Student: How does a binder grip a surface where oily side chains sit among charges of both signs? The target is a PIN domain-containing protein from Pseudomonadota, and the binder is a 91-residue minibinder.

Target sequence: MKPLVYVETSVISYLTARPSRDVLTAARQVWTRDWWDQADQYWVRAISELVIDEASKGDPEAARRRLDVVRSIDILLVNPDCERLAQRIIEAGALPATEAEDALHVALASYHGARYLLSWNFAHLVGPDQKKHLLDTLVSLGQTPALLTTPEELLEGMR

Starting binder: MSEEERRDIAIRLLLAIRSLSSLDDPEALVEAILKIAKSPEEKEAIEKVAKSKNLKKKLEELKKIIEKSDNKYLILNRFALEEVVDAVVKQ

Structure prediction before any mutation:
């Protein structure tokens, strides 16, 4: 059985955004598309109702493009256990209270048994010490943590 | 009705809620939610809410029904509906 990858909203945004002239943004767009086009060979992709909600915001035409690319992707539900797990992550100081949606993404990915949480946003949020604290917290709460990664990093492992 | 059709209706409803067009026609909002509903209990609860003439109360009761639901296509809309309810309450 292929491992589960939880796809966080920023990945969908890079996949569907108009081509950027900014070098870093354009590189992330290329890596995201390359990963997306090969993903079914290696992974089961999942999103959540939180990803659907986030993808539905903003410009309606852009939102429609984001929702179109995920229409056949499995949707993981936010249940009371996921919400409690997210709250405990914040209470432990593993993520700040201002990052409640990020804590819920982490909780969803780990609770539903994803091997990876795929995101561009977490790269700037967590340094090595905070990442270790987050993983240790999840283990202490009885989870096998989903590992935080990016499309670029995951592509390198697929060679 | 297929699961794929329910998913499509739920996503179209979500986009309508986000655009705030659902506030212009709350009866269309209730009708869309009824199409997604599966259980007779959910349908009965939603139909009871439809009779309310108070927009704020109607939205608050729909939120409560969706929060308790095990129907994933209703649940997809709960965050957007929560934001609309909060906006209406804060006026």
């Amino acid at each position: 059985m292929k491992p589960l990858v939880y796809v966080e909203t920023s990945v969908i945004s890079y996949l569907t955004a108009r081509p950027s002239r900014d070098v870093l943004t354009a590189a992330r767009q290329v890596w995201t598309r390359d990963w997306w086009d090969q993903a079914d060979q290696y992974w089961v992709r999942a999103i959540s109702e939180l990803v659907i909600d986030e993808a539905s915001k903003g410009d309606p035409e852009a939102a429609r493009r984001r929702l179109d690319v995920v229409r056949s992707i499995d949707i993981l539900l936010v249940n009371p256990d996921c919400e409690r797990l997210a709250q405990r992550i914040i209470e432990a100081g593993a993520l700040p209270a201002t990052e409640a949606e990020d804590a819920l993404h982490v909780a969803l990915a780990s609770y539903h048994g994803a091997r990876y949480l795929l995101s561009w946003n977490f790269a700037h949020l967590v340094g090595p010490d905070q990442k270790k604290h987050l993983l240790d917290t999840l283990v202490s709460l009885g989870q096998t943590p989903a590992l935080l990664t990016t499309p670029e990093e995951l592509l390198e492992g697929m060679r | 009705m297929s699961e794929e059709e329910r998913r499509d209706i739920a996503i179209r409803l979500l986009l309508a809620i986000r655009s705030l067009s659902s506030l212009d026609d709350p009866e269309a909002l209730v009708e869309a939610i009824l199409k997604i509903a599966k259980s007779p209990e959910e349908k009965e609860a939603i139909e009871k809410v439809a009779k309310s003439k108070n927009l704020k109360k109607k939205l608050e009761e729909l939120k409560k029904i969706i929060e308790k639901s095990d129907n994933k296509y209703l649940i997809l809309n709960r965050f957007a509906l929560e934001e609309v309810v909060d906006a209406v309450v804060k006026q």

Tutor: It has to cover hydrophobic residues such as the target's I52, L67 and I75 while accommodating its acidic E49 and D53 and basic K57 and R71. The starting binder presents its first and fifth helices. All structures and outcomes here are computed predictions, untested by experiment. Each mutant is compared with the reference, the best design so far.

Student: Binder V30 makes no steady contact, L76 rests on target E49, I52 and I75, and F79 on target E49, D53 and V78. Do V30I, L76I and F79Y together improve or spoil binding?

Tutor: They improve predicted binding, and this becomes the reference. Binder I76 keeps the same partners, Y79 loses target V78, and I30 stays off the interface. The contacts don't explain the gain.

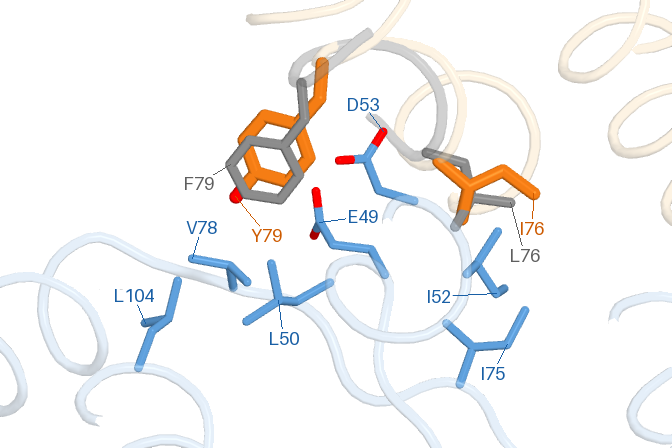
F79Y and L76I near target E49, I52, D53 and I75, with old side chains gray, new ones orange and target residues blue. These views use one predicted model apiece and draw its polar contacts as dashes; only those that persist from model to model count as bonds in the text.

Student: Binder A80 only grazes target D53. Will the target be bound less tightly after A80V?

Tutor: Yes, far less tightly in the prediction, with no reliable placement of the binder. Branched valine may crowd its neighbours or suit the fifth helix poorly. Alanine stays.

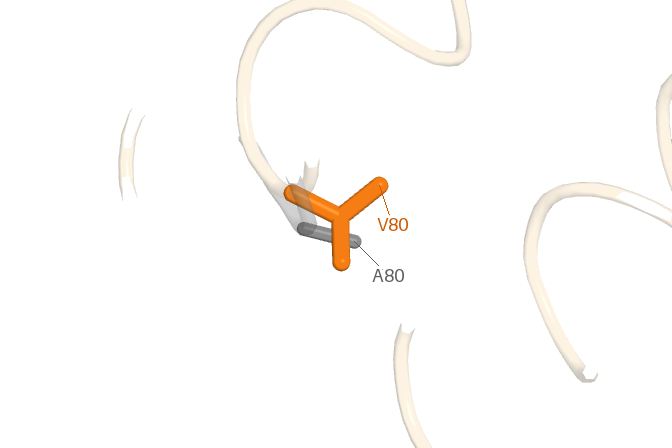
A80V, with no target residue close enough to draw.

Student: Binder D8 forms a salt bridge with target R71, and L15 lies against target A63, R64 and L67. Does the D8N, L15I mutant bind more tightly than the reference?

Tutor: No, it is predicted to bind less tightly and is dropped. Its position on the target is uncertain. Losing the charge or reshaping the hydrophobic side chain could each be responsible.

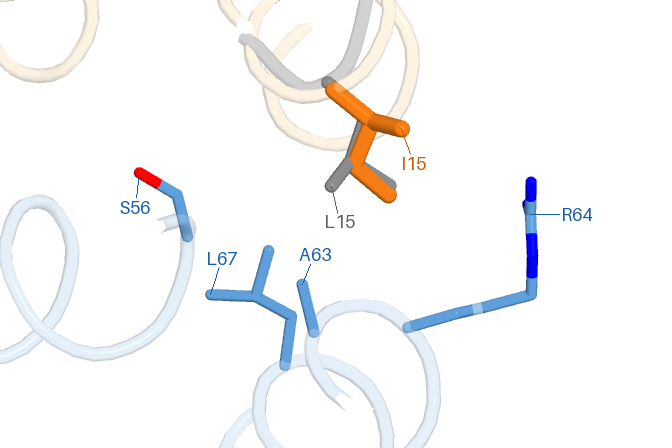
L15I beside target S56, A63, R64 and L67.

Student: Binder L20 sits in a loop without lasting target contact. Does L20G help or hurt?

Tutor: It helps predicted binding and is carried forward. Glycine makes no steady contact either, so any explanation is indirect, perhaps a loop that turns more easily.

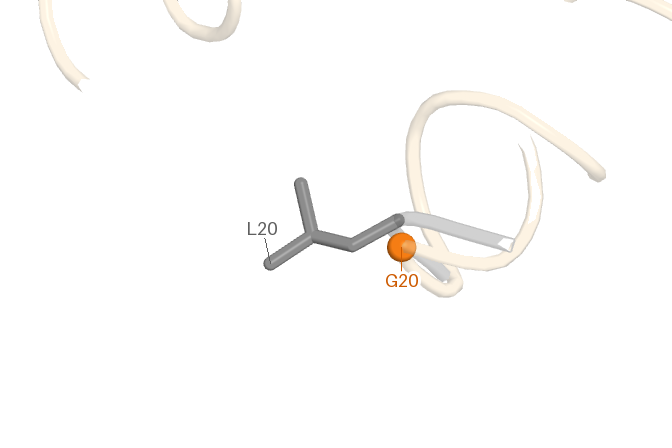
L20G, with no target residue near enough to show.

Student: In the fifth helix, binder R78 pairs with target E49 and hydrogen-bonds to the backbone of target V78, while binder E83 brushes target K57. With R78H and E83Q, would binding get stronger?

Tutor: No, it is expected to weaken sharply, and no convincing complex emerges. Histidine is shorter than arginine and mostly uncharged, so it probably cannot hold target E49, though E83Q may contribute. The reference stands.

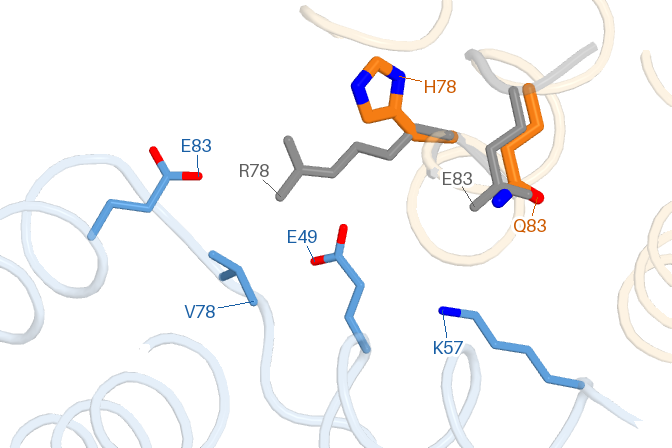
R78H and E83Q overlaid on the earlier design's pose, near target E49, K57, V78 and E83.

Student: Binder R7, in the first helix, lies on target R71 and I75 and hydrogen-bonds to the backbone of target V70, R71 and I73. Binder E42 has no steady partner. How would you categorise R7Y with E42D?

Tutor: As strongly affinity-enhancing in the prediction, making it the new reference. Binder Y7 contacts target I52, L67, R71 and I75 and hydrogen-bonds to the L67 backbone. The ring plausibly covers this oily patch better while its hydroxyl finds a polar partner. Binder D42 remains off the interface, but the changes are not separated.

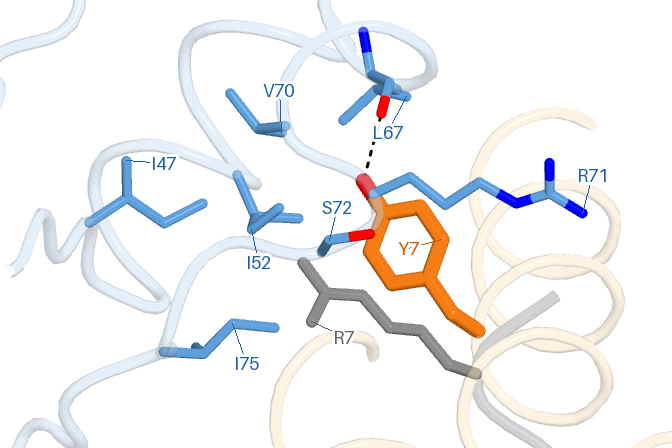
R7Y among target I52, L67, V70, R71 and I75.

Student: Binder I75 touches target L77, and binder E47 makes no regular contact. Do E47K and I75R tend to improve binding or spoil it?

Tutor: They improve modelled binding, and both are kept. Binder R75 still touches target L77, and adds a salt bridge to target E49 and a hydrogen bond to the target's V78 backbone. Binder K72 and R78 also gain bridges to target D74 and E83, respectively. Extra positive charge probably suits this acidic area, although binder K47, still without contact, could matter too.

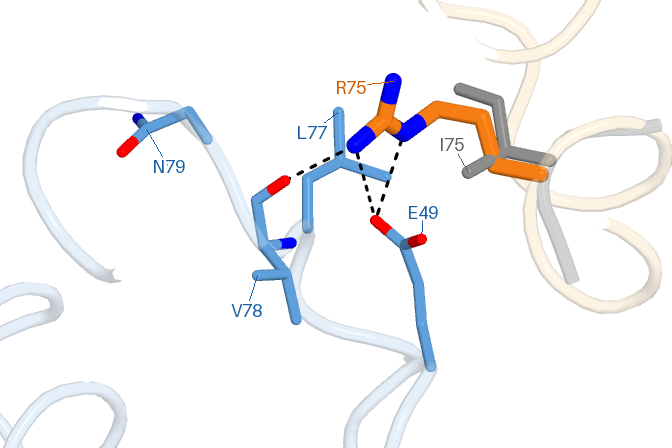
I75R near target E49, L77, V78 and N79.

Student: Binder Y7 now lies against target I52, V70, R71 and I75, keeping its backbone bond, and binder D70 skims target L77. Will binding be looser after Y7L and D70N?

Tutor: Yes, much looser by prediction, so neither is kept. Binder L7 reaches only target R71, N70 still skims target L77, and the bridge to target D74 disappears. Leucine seems unable to span the patch, though D70N may share the blame.

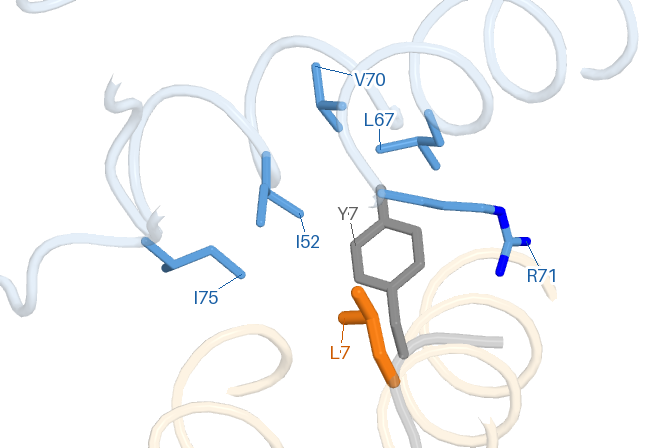
Y7L near target I52, L67, V70, R71 and I75.

Student: Binder R18 bridges to target D53, hydrogen-bonds to target S56 and rests against target K57 despite their like charges. Does the R18Y mutant bind more tightly than the reference?

Tutor: No, computed binding is far weaker, without a dependable pose. This lone change suggests that pairing with target D53 outweighs the nearby repulsion, or that a rigid ring fits badly here. Arginine stays.

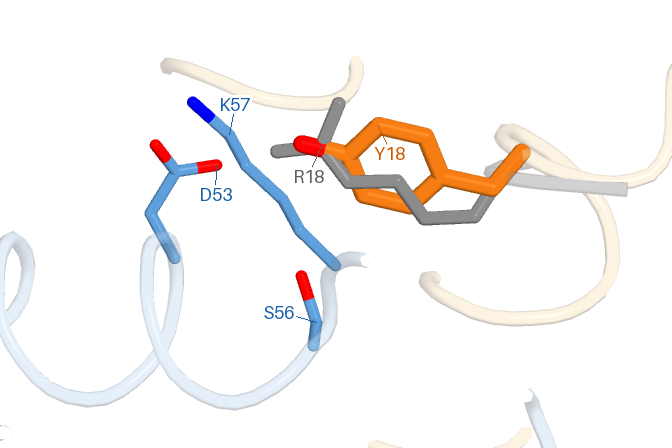
R18Y overlaid on the earlier design's pose, beside target D53, S56 and K57.

Student: Take that same arginine along with binder I76, which contacts target E49, I52 and I75. Do R18S and I76M help or hurt?

Tutor: They hurt predicted binding and are set aside. Binder S18 keeps the hydrogen bond to target S56 but loses the D53 bridge. Binder M76 loses target E49, and Y7 slips off target I52 and I75. The missing charge fits the tyrosine result, but methionine may also disturb the packing.

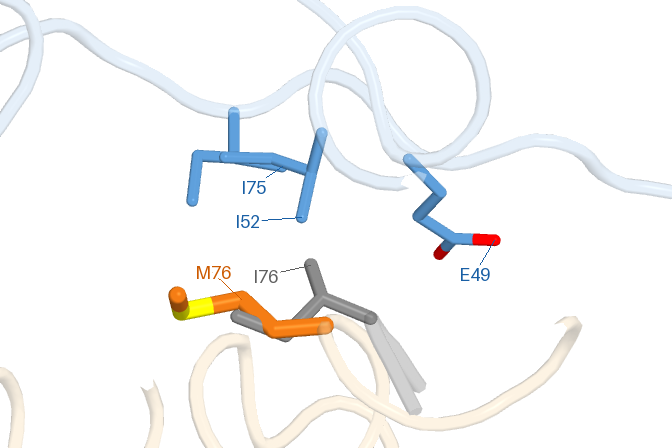
I76M beside target E49, I52 and I75.

Student: Binder K72 pairs with target D74, I76 has those same partners, and R78 bridges target E49 and E83 while bonding to the target's V78 backbone. Would K72G, I76V and R78Q strengthen binding?

Tutor: No, it would be expected to weaken, so the reference holds. Binder V76 keeps its partners, but G72 merely grazes target L77 and Q78 offers only a hydrogen bond to target E49. The lost salt bridges are the likeliest cause.

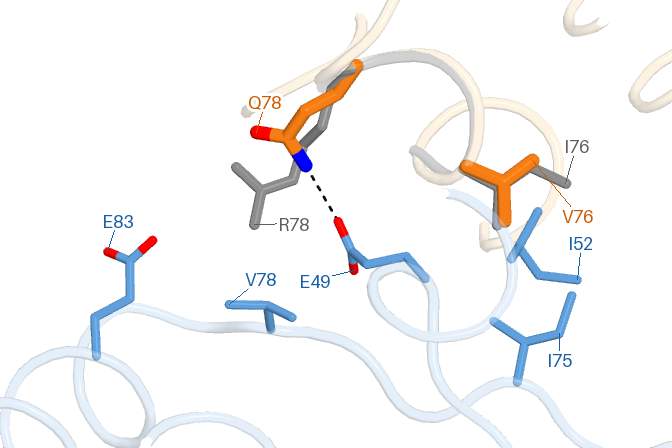
I76V and R78Q near target E49, I52, I75, V78 and E83.

Student: Binder Y7 covers its patch and bonds to the target's L67 backbone, and binder L14 leans on target S56. Where do you class Y7F with L14A?

Tutor: As strongly affinity-reducing, going by the prediction, and it is discarded. Binder F7 keeps target V70, R71 and I75 but loses I52 and the hydrogen bond, while A14 hardly reaches target S56. The hydroxyl may matter, but so may the bulk of leucine.

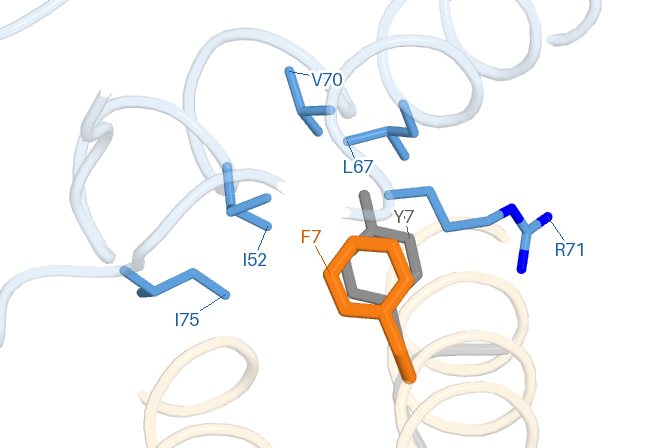
Y7F among target I52, L67, V70, R71 and I75.

Student: Binder E4 lies against target R71 and forms a salt bridge with it, next to Y7 on its patch. Do E4R and Y7N improve or spoil binding?

Tutor: They spoil predicted binding badly and are not adopted. Binder R4 has no steady contact, and N7 makes only a hydrogen bond to the target's R71 backbone. Probably the reversed charge is unwelcome beside that arginine, and asparagine is too small and polar to cover the patch.

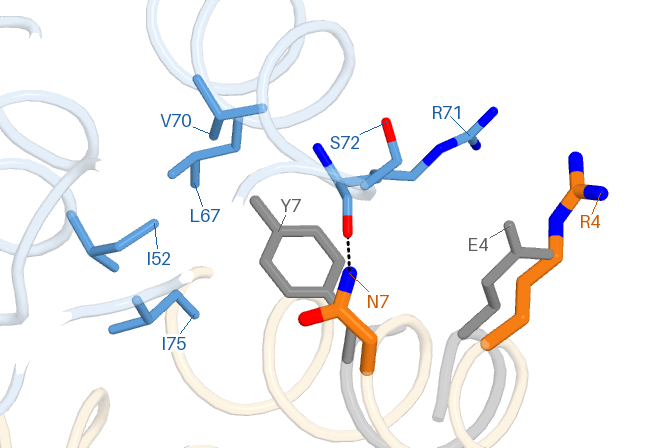
Y7N and E4R near target I52, L67, V70, R71 and I75.

Student: Starting from those same contacts of binder E4 and Y7, will the target be held less tightly after E4G and Y7L?

Tutor: Yes, less tightly as modelled, leaving the reference unchanged. Binder G4 loses the salt bridge, and L7 again touches only target R71. The drop is milder than with Y7L and D70N, so the accompanying change seems to matter.

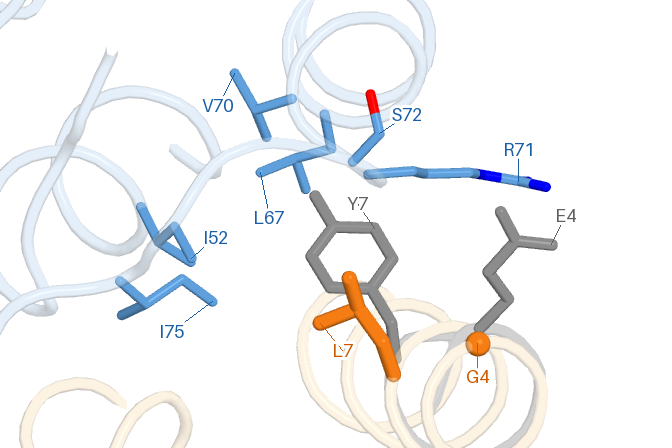
Y7L and E4G near target I52, L67, V70, R71 and I75.

Student: Binder R75 engages target E49, L77 and the V78 backbone, while Y7 holds its usual patch. Does the Y7R, R75A mutant bind more tightly than the reference?

Tutor: No, it is predicted to bind far less tightly and is dropped. Binder R7 regains its original backbone bonds but misses target I52, and A75 scarcely reaches target E49 or L77. Both ends of the interface probably suffer, in unknown proportions.

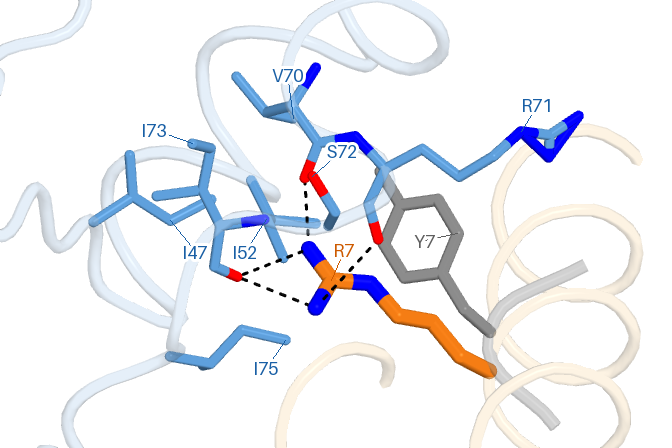
Y7R near target I52, V70, R71, I73 and I75.

Student: Binder Y79 rests on target E49 and D53. Does Y79F help or hurt?

Tutor: Neither, in the prediction, so tyrosine stays. Binder F79 keeps both contacts and regains target V78. The hydroxyl appears dispensable, which hints that the earliest gain came from L76I or V30I, though the rest of the binder has since changed.

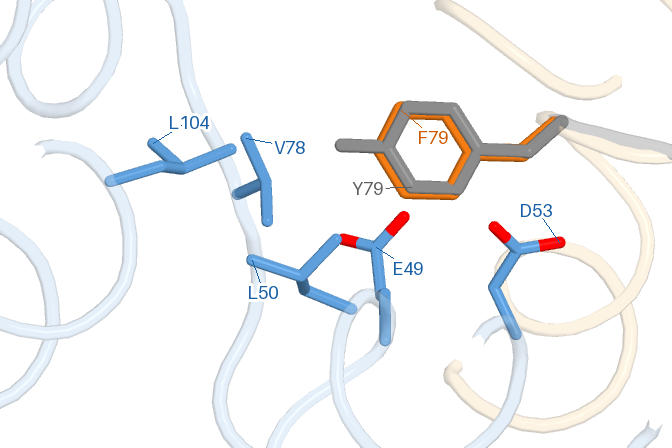
Y79F beside target E49, D53 and V78.

Student: Binder Q91, at the chain's end, has no steady target contact. With Q91E, would binding get stronger?

Tutor: No, computed binding stays about the same, and glutamine is retained. Binder E91 also finds no partner, so its charge is presumably too remote to matter.

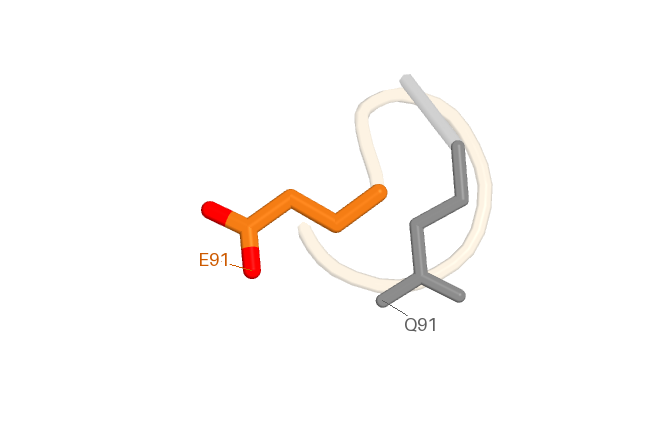
Q91E, with no target residue within drawing range.

Student: Which design is best overall, and what does this target want?

Tutor: The reference carrying R7Y, L20G, V30I, E42D, E47K, I75R, L76I and F79Y. It is predicted to bind far better than the start, with a confidently modelled interface.

Final binder: MSEEERYDIAIRLLLAIRSGSSLDDPEALIEAILKIAKSPEDKEAIKKVAKSKNLKKKLEELKKIIEKSDNKYLRINRYALEEVVDAVVKQ

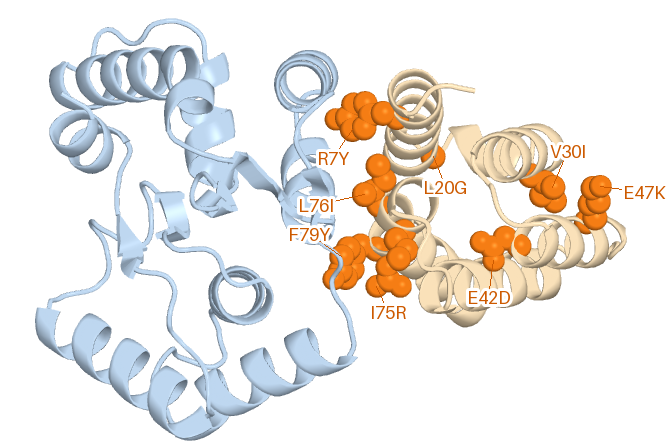
The whole final complex, with the target pale blue, the binder pale orange and side chains that differ from the start as orange spheres.

Tutor: On the binder's first helix, the predictions favor tyrosine at 7, covering target I52, V70, R71 and I75 and bonding to the L67 backbone. They favor acidic residues at 4 and 8 facing target R71, hydrophobic ones at 11, 14 and 15 against target L67 and S56, and arginine at 18 for target D53.

On the fifth helix, they favor positive side chains at 72, 75 and 78 for target D74, E49 and E83, isoleucine at 76, either tyrosine or phenylalanine at 79, and a small residue at 80.

They argue against replacing the binder's Y7, removing or reversing those paired charges, and putting tyrosine at 18 or valine at 80. Only the preferences at 18, 79 and 80 rest on single changes, so the other interface positions are less certain.